# Editing a minibinder against a bacterial RraA family protein

The target is an RraA family protein from bacteria.

Target sequence: MSAMEFDLLKLEEFDTPTICNALELVEPERRRFGYTVENVCCVNENTAPRVGVVFTATMRSLDYPPLSGDDLKRERLRYYEYMSGGDPDVPKICLMQDLDGREAGRGPFWGEFNTRVHRALGFRAIVTDGSVRDVTMLPDDILILARGLRPSHSLVHIVDFGGQVNVFGMVASHGDIVHADQHGAVTFPRHLAPEVAERAVEFMESEAPVLDACKQGSLTFDELSRLYMERRAIGQPSTEDQSR

Starting minibinder: RRFRDFRDLDDYFRRGYDNDGARQYFRYFRYYAENPYYRDYDLAEIVADRLSRYSPAAAEFFRGRDVRDVFRR

Structure prediction before any mutation:
């Protein structure tokens, strides 16, 4: 099955830490990059993990927008036109960088209006290092990861869209794949998705004997020691595996 | 060499050539080699090695070059 035919939504069966573990098994150097490295605020923590093709934007809120009046409205419509794109059969995730540096998060772009508009345009998740407001009014089926909550939009405006962003230390561009949940987000090239799915199952199976024993209540050290030593090492192939 | 300097390699990837994996690794190479806040030359070298496995064009460019010197000009 080619990577372009793989149903990305199958990856929503795994949490984002499991996807990170799978990526390390595929390409070990990914243990060092490709994911968010700062704390995130997850607005609706009960939302399942989300995966999708990335759409990007940048914003500011400390300075006045360079456009006003109808010109500003037309620029916002060009932004919405971009966000309305993509293959309707492929899930979408929005990554938005707040360009205000140390003061990022002053004015939220993401309130009820924009969150509902983007949900209606097919977005399944929003990952931003800006902020959010209107939390009691937001849809509960879109994952939202943000810097935090703020009450006033201040001078918020879109600066650019469709390019490269850095959100919480994760660098991504339009068309990359992102997987996200309450822990944060990880990006990877789409062609890895089938192998990532396979390795995620393999990783979970390697931990299952110990975890199943833990769920039975108590566990002695002797039981733990036996199960731990019997489990198949993932990420460090045995001499027997190397000979195969 | 197919590319004389980094500008030629940058133009190649900016024009959308090569596969998706190569393009993603190139963005991370730039980030760790060029970004003044997050620069990490050891990680940039690791990323460049993986990029070279994805892209023969990148492999040709990095052959015999130190990632620390790529942006000196």
């Amino acid at each position: 099955m080619s990577a372009m035919e793989f149903d990305l939504l199958k990856l929503e069966e795994f949490d984002t830490p499991t996807i990170c573990n799978a990526l390390e098994l595929v390409e070990p150097e990914r243990r060092r990059f490709g994911y968010t490295v700062e704390n995130v605020c997850c607005v609706n923590e009960n939302t399942a993990p989300r995966v999708g093709v990335v759409f990007t934007a940048t914003m500011r809120s400390l300075d006045y927008p360079p456009l006003s009046g109808d010109d500003l409205k037309r620029e916002r419509l060009r932004y919405y036109e971009y966000m309305s794109g993509g293959d309707p059969d492929v899930p979408k995730i929005c990554l938005m960088q707040d360009l205000d540096g140390r003061e990022a998060g002053r004015g939220p772009f993401w309130g009820e209006f924009n969150t509902r508009v983007h949900r209606a345009l097919g977005f399944r998740a929003i990952v931003t290092d800006g902020s959010v407001r209107d939390v009691t009014m937001l849809p509960d089926d879109i994952l939202i990861l943000a810097r935090g909550l703020r009450p006033s939009h201040s001078l918020v405006h879109i600066v650019d869209f469709g390019g490269q962003v850095n959100v919480f230390g994760m660098v991504a561009s339009h068309g990359d794949i992102v997987h996200a949940d309450q822990h944060g987000a990880v990006t990877f090239p789409r062609h890895l998705a089938p192998e990532v799915a396979e390795r995620a199952v393999e990783f979970m199976e390697s931990e299952a004997p110990v975890l199943d024993a833990c769920k039975q209540g108590s566990l002695t050290f002797d039981e733990l020691s036996r199960l731990y030593m019997e489990r198949r090492a993932i990420g460090q192939p045995s001499t027997e595996d190397q000979s195969r | 060499r197919r590319f004389r300097d980094f500008r030629d390699l940058d133009d190649y990837f900016r024009r959308g050539y090569d596969n998706d994996g190569a393009r993603q690794y190139f963005r991370y190479f730039r980030y760790y080699a060029e970004n003044p806040y997050y620069r990490d030359y050891d990680l940039a070298e690791i990323v460049a090695d993986r990029l070279s496995r994805y892209s023969p064009a990148a492999a040709e460019f990095f052959r015999g070059r130190d990632v620390r010197d790529v942006f000196r000009r």

The structures and binding effects described here come from a prediction model, so treat them as plausible estimates rather than measurements.

## Candidate 1: tyrosine 25 to asparagine

Binder Tyr25 sits in helix 2. The starting design, which serves as the current lead, has no reliable placement on the target, so this tyrosine has no known partners.

The candidate underperforms the start in silico, and the edit is dropped. Asparagine replaces a broad aromatic ring with a short amide, but the binder's position remains uncertain, so contacts cannot explain the decline.

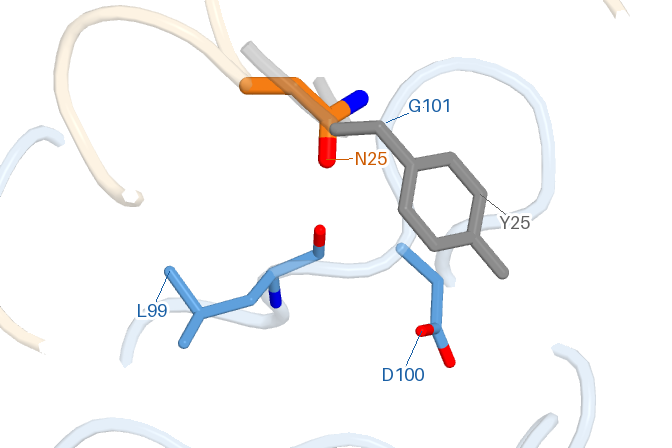
Tyrosine 25 to asparagine near target Leu99, Asp100 and Gly101, with the old binder overlaid on the new pose and the old side chain in gray, the new in orange and target residues in blue. Only one of the repeated predictions is pictured each time, with dashes for its possible hydrogen bonds; some don't hold up in repeat predictions, and the text doesn't count them.

## Candidate 2: arginine 50 to glutamine

Binder Arg50, in helix 3, likewise has no contacts that can be trusted.

Predicted affinity is lower with glutamine, so the start remains the current lead. The edit removes a positive charge while keeping the position polar. No dependable binding mode emerges to suggest why that hurts.

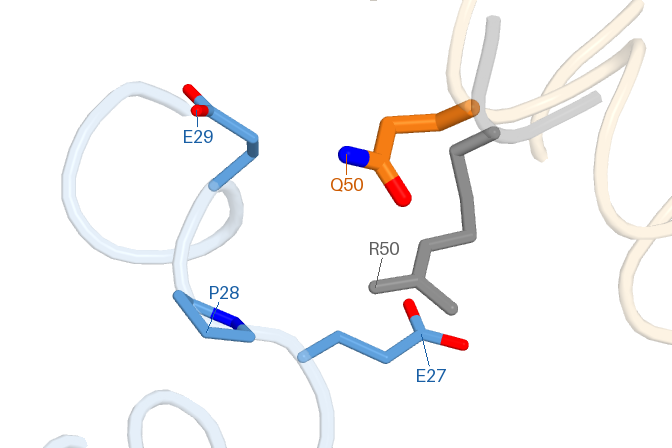
Arginine 50 to glutamine, with target Glu27, Pro28 and Glu29.

## Candidate 3: tyrosine 25 to glutamate

This edit puts a negative charge in place of the helix 2 tyrosine, whose partners are still undefined.

It scores below the current lead and is discarded. The model again cannot settle on a placement. Glutamate and asparagine both give up the aromatic ring, which may matter, though there is no interface here to check that against.

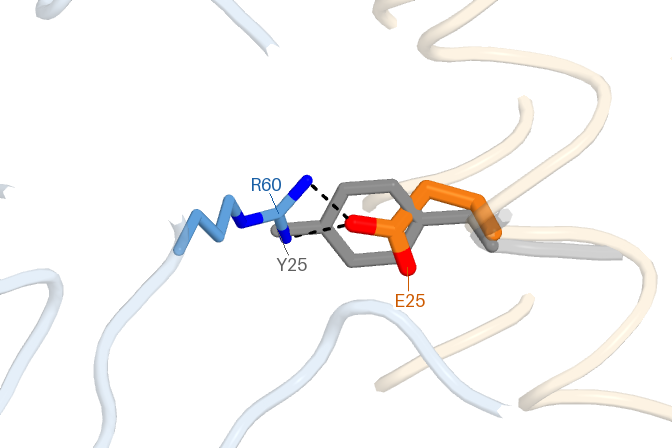
Tyrosine 25 to glutamate beside target Arg60, with the old binder overlaid on the new pose.

## Candidate 4: tyrosine 54 to tryptophan

Binder Tyr54 lies in the loop after helix 3, also without established contacts. Tryptophan offers a larger ring system and lacks the hydroxyl.

The result is a lower predicted affinity, and tyrosine stays. With the complex still unresolved, the cause is unclear.

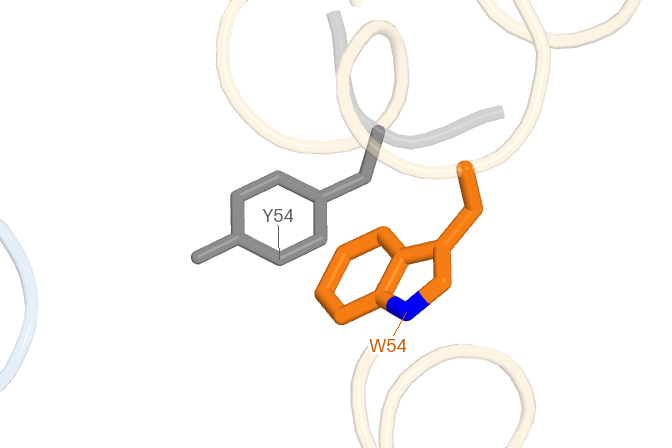
Tyrosine 54 to tryptophan, with the old binder overlaid on the new pose and no target residue near enough to draw.

## Candidate 5: glutamate 45 to arginine and arginine 50 to leucine

Both binder positions are in helix 3, and neither original residue has an identifiable partner on the target.

Together the edits outperform the start in silico, and both carry into the new current lead. The binder now has a credible pose. Leu50 rests against target Glu27, Glu29 and Phe33, while Arg45 makes no consistent contact with the target.

Leucine plausibly suits a patch formed by a phenyl ring and the carbon stems of glutamates, which polar glutamine would cover less well. However, Arg45 could help indirectly through charge or helix stability, so neither edit can take the credit alone.

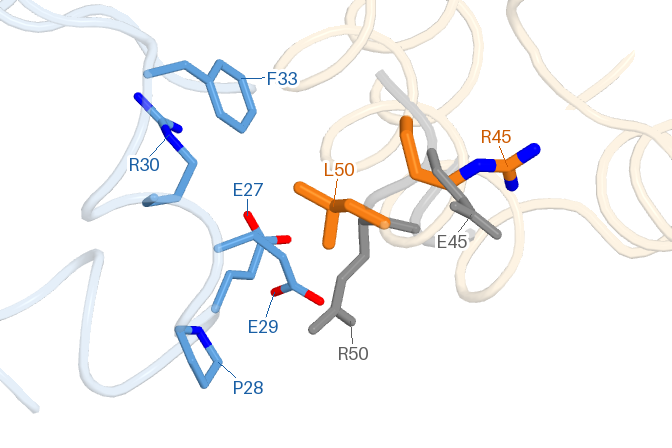
Arginine 50 to leucine and glutamate 45 to arginine, with target Glu27, Pro28, Glu29, Arg30 and Phe33.

## Candidate 6: leucine 43 to lysine

In the current lead, binder Leu43 on helix 3 lies against target Arg32.

Lysine scores far below leucine and is not kept. The model loses confidence in the binder's placement altogether. A compact nonpolar side chain can nestle along the stem of an arginine, whereas lysine probably fits less well and brings like charges together.

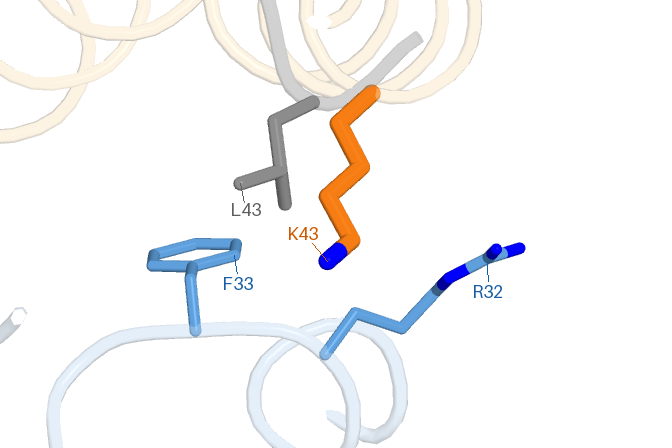
Leucine 43 to lysine, with target Arg32 and Phe33.

## Candidate 7: tyrosine 25 to glutamine

Binder Tyr25 now has a defined role. It hydrogen bonds to target Glu27 and Arg30, and makes close contact with target Glu27, Phe33 and Pro189.

Predicted affinity falls, leaving the current lead in place. Gln25 only grazes target Arg30, Phe33 and Pro189, and binder Tyr28 loses contact with target Thr187. Tyrosine seems to supply both a flat packing surface and a polar tip at the right distance. Glutamine, like asparagine and glutamate, cannot offer that combination.

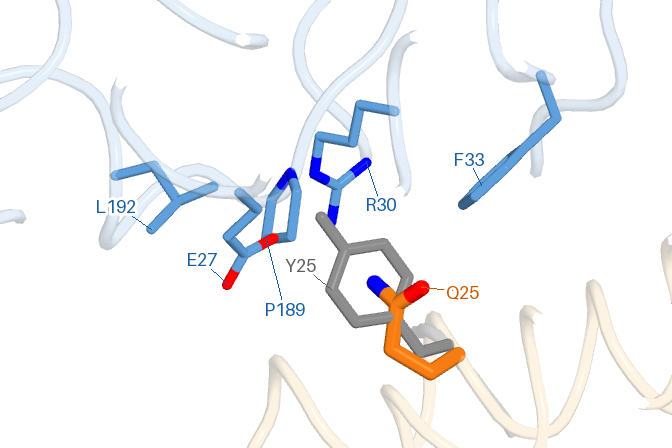
Tyrosine 25 to glutamine, with target Glu27, Arg30, Phe33, Pro189 and Leu192.

## Candidate 8: isoleucine 46 to asparagine

Binder Ile46, on helix 3, leans on target Glu29 and Arg32.

This candidate underperforms in silico, so isoleucine stays. Asn46 makes only glancing contact with those residues, and a salt bridge that appears between binder Asp40 and target Arg32 does not compensate. Although the neighbors are charged, what they seem to need here is nonpolar cover for their carbon stems.

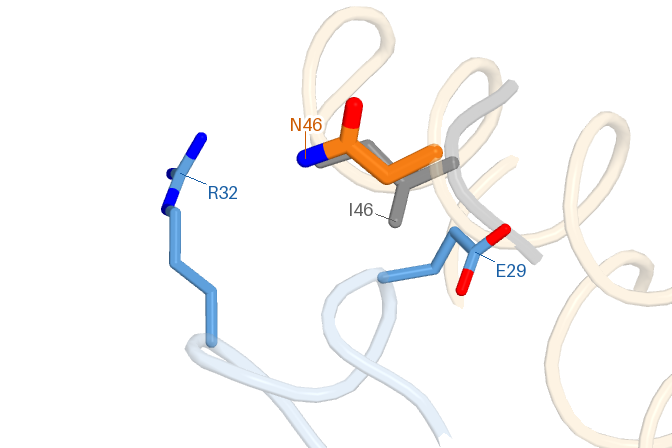
Isoleucine 46 to asparagine, with target Glu29 and Arg32.

## Candidate 9: tyrosine 31 to glutamine

Binder Tyr31, in helix 2, hydrogen bonds to target Asn166 and sits against both that residue and target Val171.

Glutamine scores above tyrosine, and this candidate becomes the current lead. Gln31 retains the Asn166 hydrogen bond and the Val171 contact, and adds a hydrogen bond to the backbone of target Gly169. Binder Tyr38 gains hydrogen bonds to that same backbone and to target Glu38. Binder Arg27 picks up target Gln164, while binder Gln24 loses target Asp176.

One reasonable reading is that a slimmer side chain lets the surrounding residues settle more closely against the target.

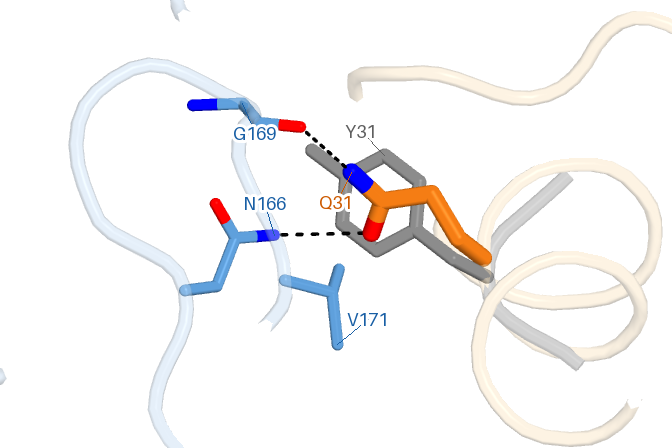
Tyrosine 31 to glutamine, with target Asn166, Gly169 and Val171 and the old binder overlaid on the new pose.

## Candidate 10: glycine 21 to aspartate and leucine 43 to glutamate

Binder Gly21, in helix 2, just brushes target Pro189 and His191. Binder Leu43 rests on target Arg32.

Predicted affinity is much lower, no reliable pose survives, and both edits are dropped. Aspartate may crowd a spot where glycine needs little room, and glutamate may sacrifice useful nonpolar packing despite its opposite charge to Arg32. The two effects cannot be separated.

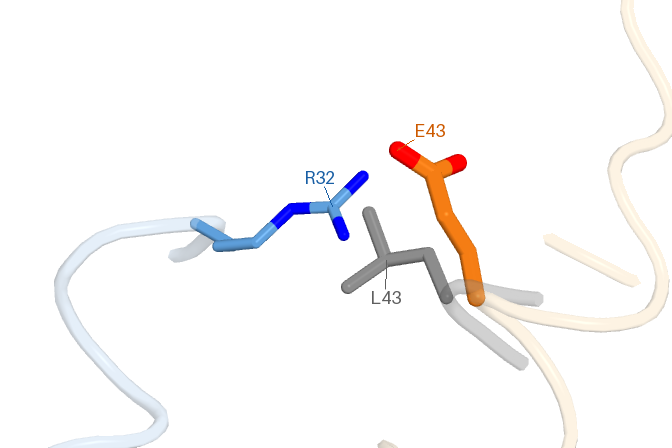
Leucine 43 to glutamate beside target Arg32, with the variant overlaid on the earlier design's pose.

## Candidate 11: arginine 53 to valine

Binder Arg53, on helix 3, forms a salt bridge with target Glu29.

The valine version falls far below the current lead in silico and is set aside. Val53 has no lasting contact with the target. It lacks both the reach and the charge to engage Glu29, which suggests that this ion pair is an important anchor. Valine's weaker preference for helices could add to the cost.

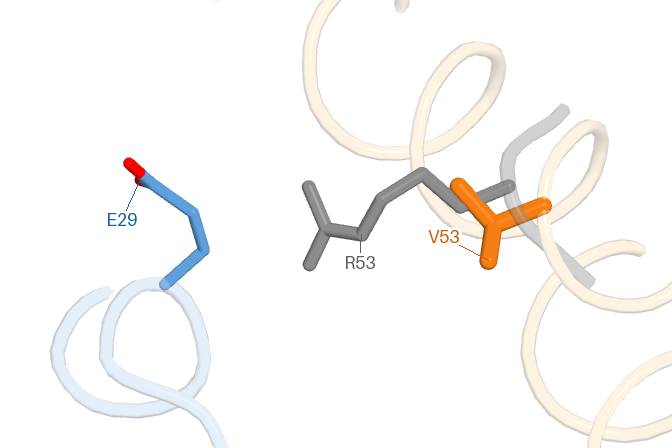
Arginine 53 to valine, with target Glu29.

## Candidate 12: leucine 43 to tryptophan

Here the binder leucine that lies along target Arg32 becomes a much larger, mostly nonpolar residue.

The candidate underperforms by a wide margin in silico, and Leu43 is retained. Trp43 contacts target Phe33 instead, and the binder shifts. Binder Tyr28 gains contacts with target Gln164 and Ser173 and a hydrogen bond to target Asp176. Meanwhile, binder Gln24 loses target Phe188, and binder Arg27 loses both its Gln164 contact and its hydrogen bond to Ser173.

Taken with the lysine result, this suggests that position 43 needs a suitable size as well as nonpolar character.

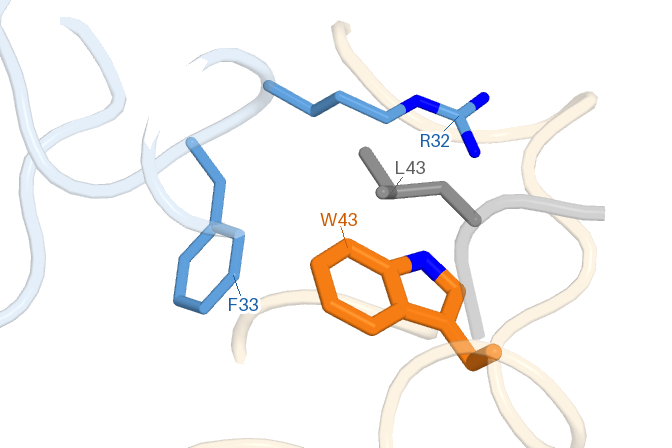
Leucine 43 to tryptophan, with target Arg32 and Phe33.

## Candidate 13: tyrosine 38 to glutamine

Binder Tyr38 sits in the loop between helices 2 and 3. It covers target Val37, Asn166 and Gly169, and hydrogen bonds to target Glu38 and the Gly169 backbone.

With glutamine, predicted affinity is lower, so the current lead stands. Gln38 merely skims Asn166 and Gly169, and binder Gln31 also loses its bond to the Gly169 backbone. The rigid ring probably holds its hydroxyl in position and helps organize this edge of the interface.

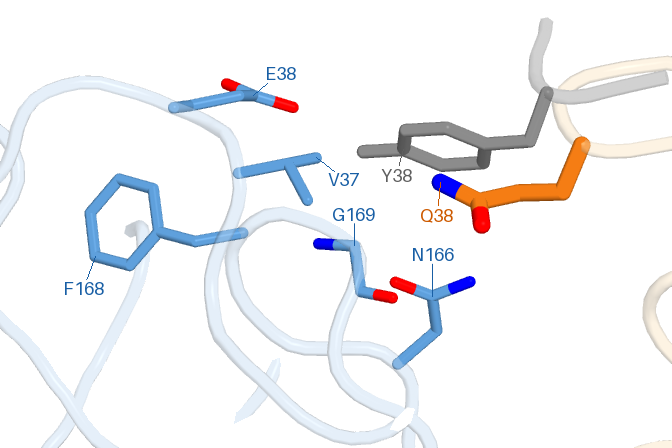
Tyrosine 38 to glutamine, with target Val37, Glu38, Asn166, Phe168 and Gly169.

## Candidate 14: aspartate 40 to tryptophan

In the same loop, binder Asp40 forms a salt bridge with target Arg32 in the current lead.

Tryptophan scores far lower and is not carried forward. Trp40 finds no stable partner on the target. Binder Gln31 loses its hydrogen bonds to target Asn166 and Gly169, and binder Arg27 loses target Gln164, although binder Gln24 regains target Asp176. The likely cost is the missing charge pair, perhaps compounded by a bulky ring disturbing the loop.

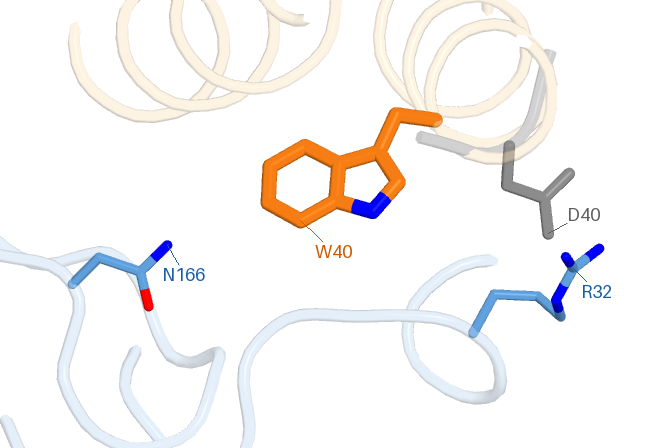
Aspartate 40 to tryptophan, with target Arg32 and Asn166.

## Candidate 15: glutamine 31 to leucine

Binder Gln31 touches target Val171 and hydrogen bonds to target Asn166 and the Gly169 backbone.

Predicted affinity is essentially unchanged, and the current lead keeps its glutamine. Leu31 preserves only the Val171 contact. The hydrogen bonds therefore look dispensable, or are offset by leucine's nonpolar packing. That fits the idea that the gain over tyrosine comes largely from reduced bulk.

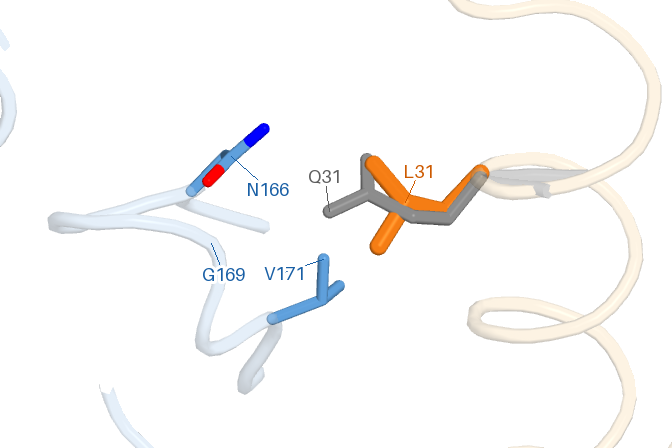
Glutamine 31 to leucine, with target Asn166, Gly169 and Val171.

## Candidate 16: tyrosine 28 to phenylalanine

Binder Tyr28, in helix 2, lies against target Phe33, Gly34 and Val171, and hydrogen bonds to the Val171 backbone. The edit removes only its hydroxyl.

This candidate outperforms by a large margin in silico and becomes the current lead. Phe28 keeps the packing contacts and adds target Thr187. Binder Gln24 gains a hydrogen bond to Thr187 and binder Tyr54 gains one to target His191, while binder Arg27 loses its bond to target Ser173.

The pocket is largely nonpolar, so burying a hydroxyl may cost more than its hydrogen bond repays. Without it, the ring can presumably seat more snugly.

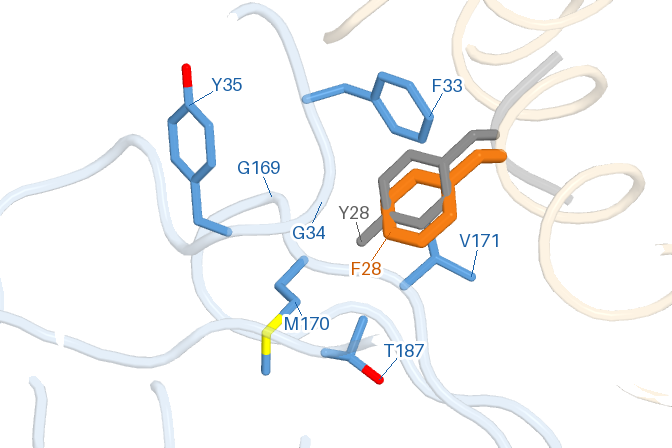
Tyrosine 28 to phenylalanine, with target Phe33, Gly34, Tyr35, Gly169, Met170, Val171 and Thr187.

## Candidate 17: tyrosine 32 to threonine

Binder Tyr32, also in helix 2, rests against target Phe33.

Threonine scores below the current lead, so tyrosine remains. Thr32 makes no persistent target contact, and binder Gln31 loses its hydrogen bond to target Asn166. The short, branched side chain probably cannot reach Phe33 as the aromatic ring does.

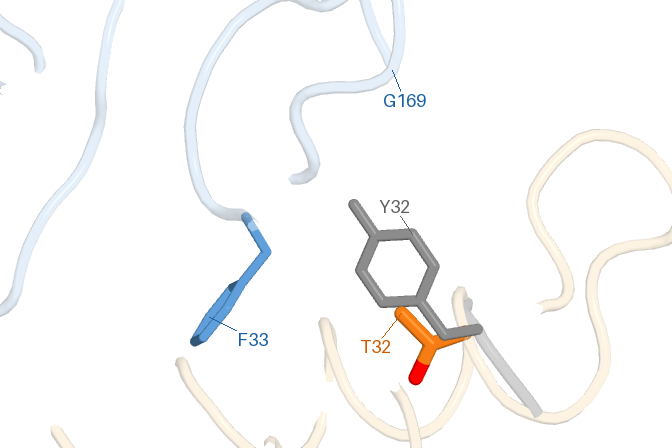
Tyrosine 32 to threonine, with target Phe33 and Gly169.

## What this target wants from a binder

The best design overall is candidate 16, which scores far above the start and has a confidently predicted interface. It carries tyrosine 28 to phenylalanine, tyrosine 31 to glutamine, glutamate 45 to arginine and arginine 50 to leucine.

Final sequence: RRFRDFRDLDDYFRRGYDNDGARQYFRFFRQYAENPYYRDYDLARIVADLLSRYSPAAAEFFRGRDVRDVFRR

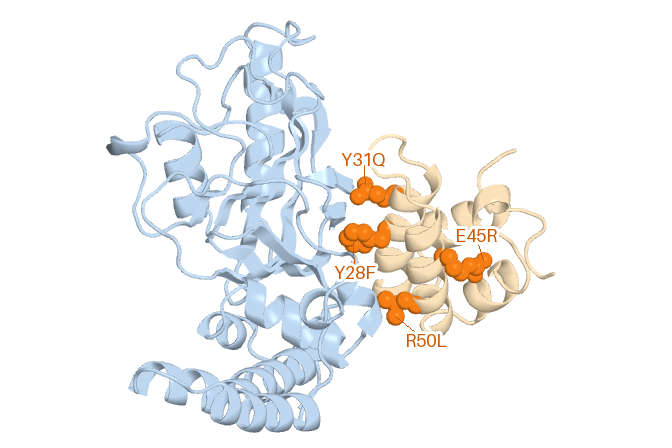
The final complex, with the target in pale blue, the binder in pale orange and side chains that differ from the start as orange spheres.

The predictions favor a nonpolar core around target Phe33, built from binder Tyr25, Phe28 and Tyr32 on helix 2 and Leu43, Val47 and Leu50 on helix 3. Position 28 does better with a plain phenyl ring, while the tyrosines at 25 and 38 appear to use both ring and hydroxyl. Positions 43 and 46 suit medium aliphatic side chains that can lie along the target's charged residues. At position 31, either glutamine or leucine serves.

Around that core, the predictions favor complementary charges, with binder Asp40 meeting target Arg32 and binder Arg53 meeting target Glu29. The final model also pairs binder Arg27 with target Asp176, and hydrogen bonds binder Gln24 to target Thr187 and binder Tyr54 to target Glu27 and His191. Positions 24, 27 and 47 are never edited, so their preferences are untested.

The changes to avoid, according to these predictions, are charge or extra bulk at 43, a short polar residue at 46, and loss of the salt bridges at 40 and 53. The same goes for giving up the rings at 25, 32 and 38, or restoring tyrosine at 28 or 31.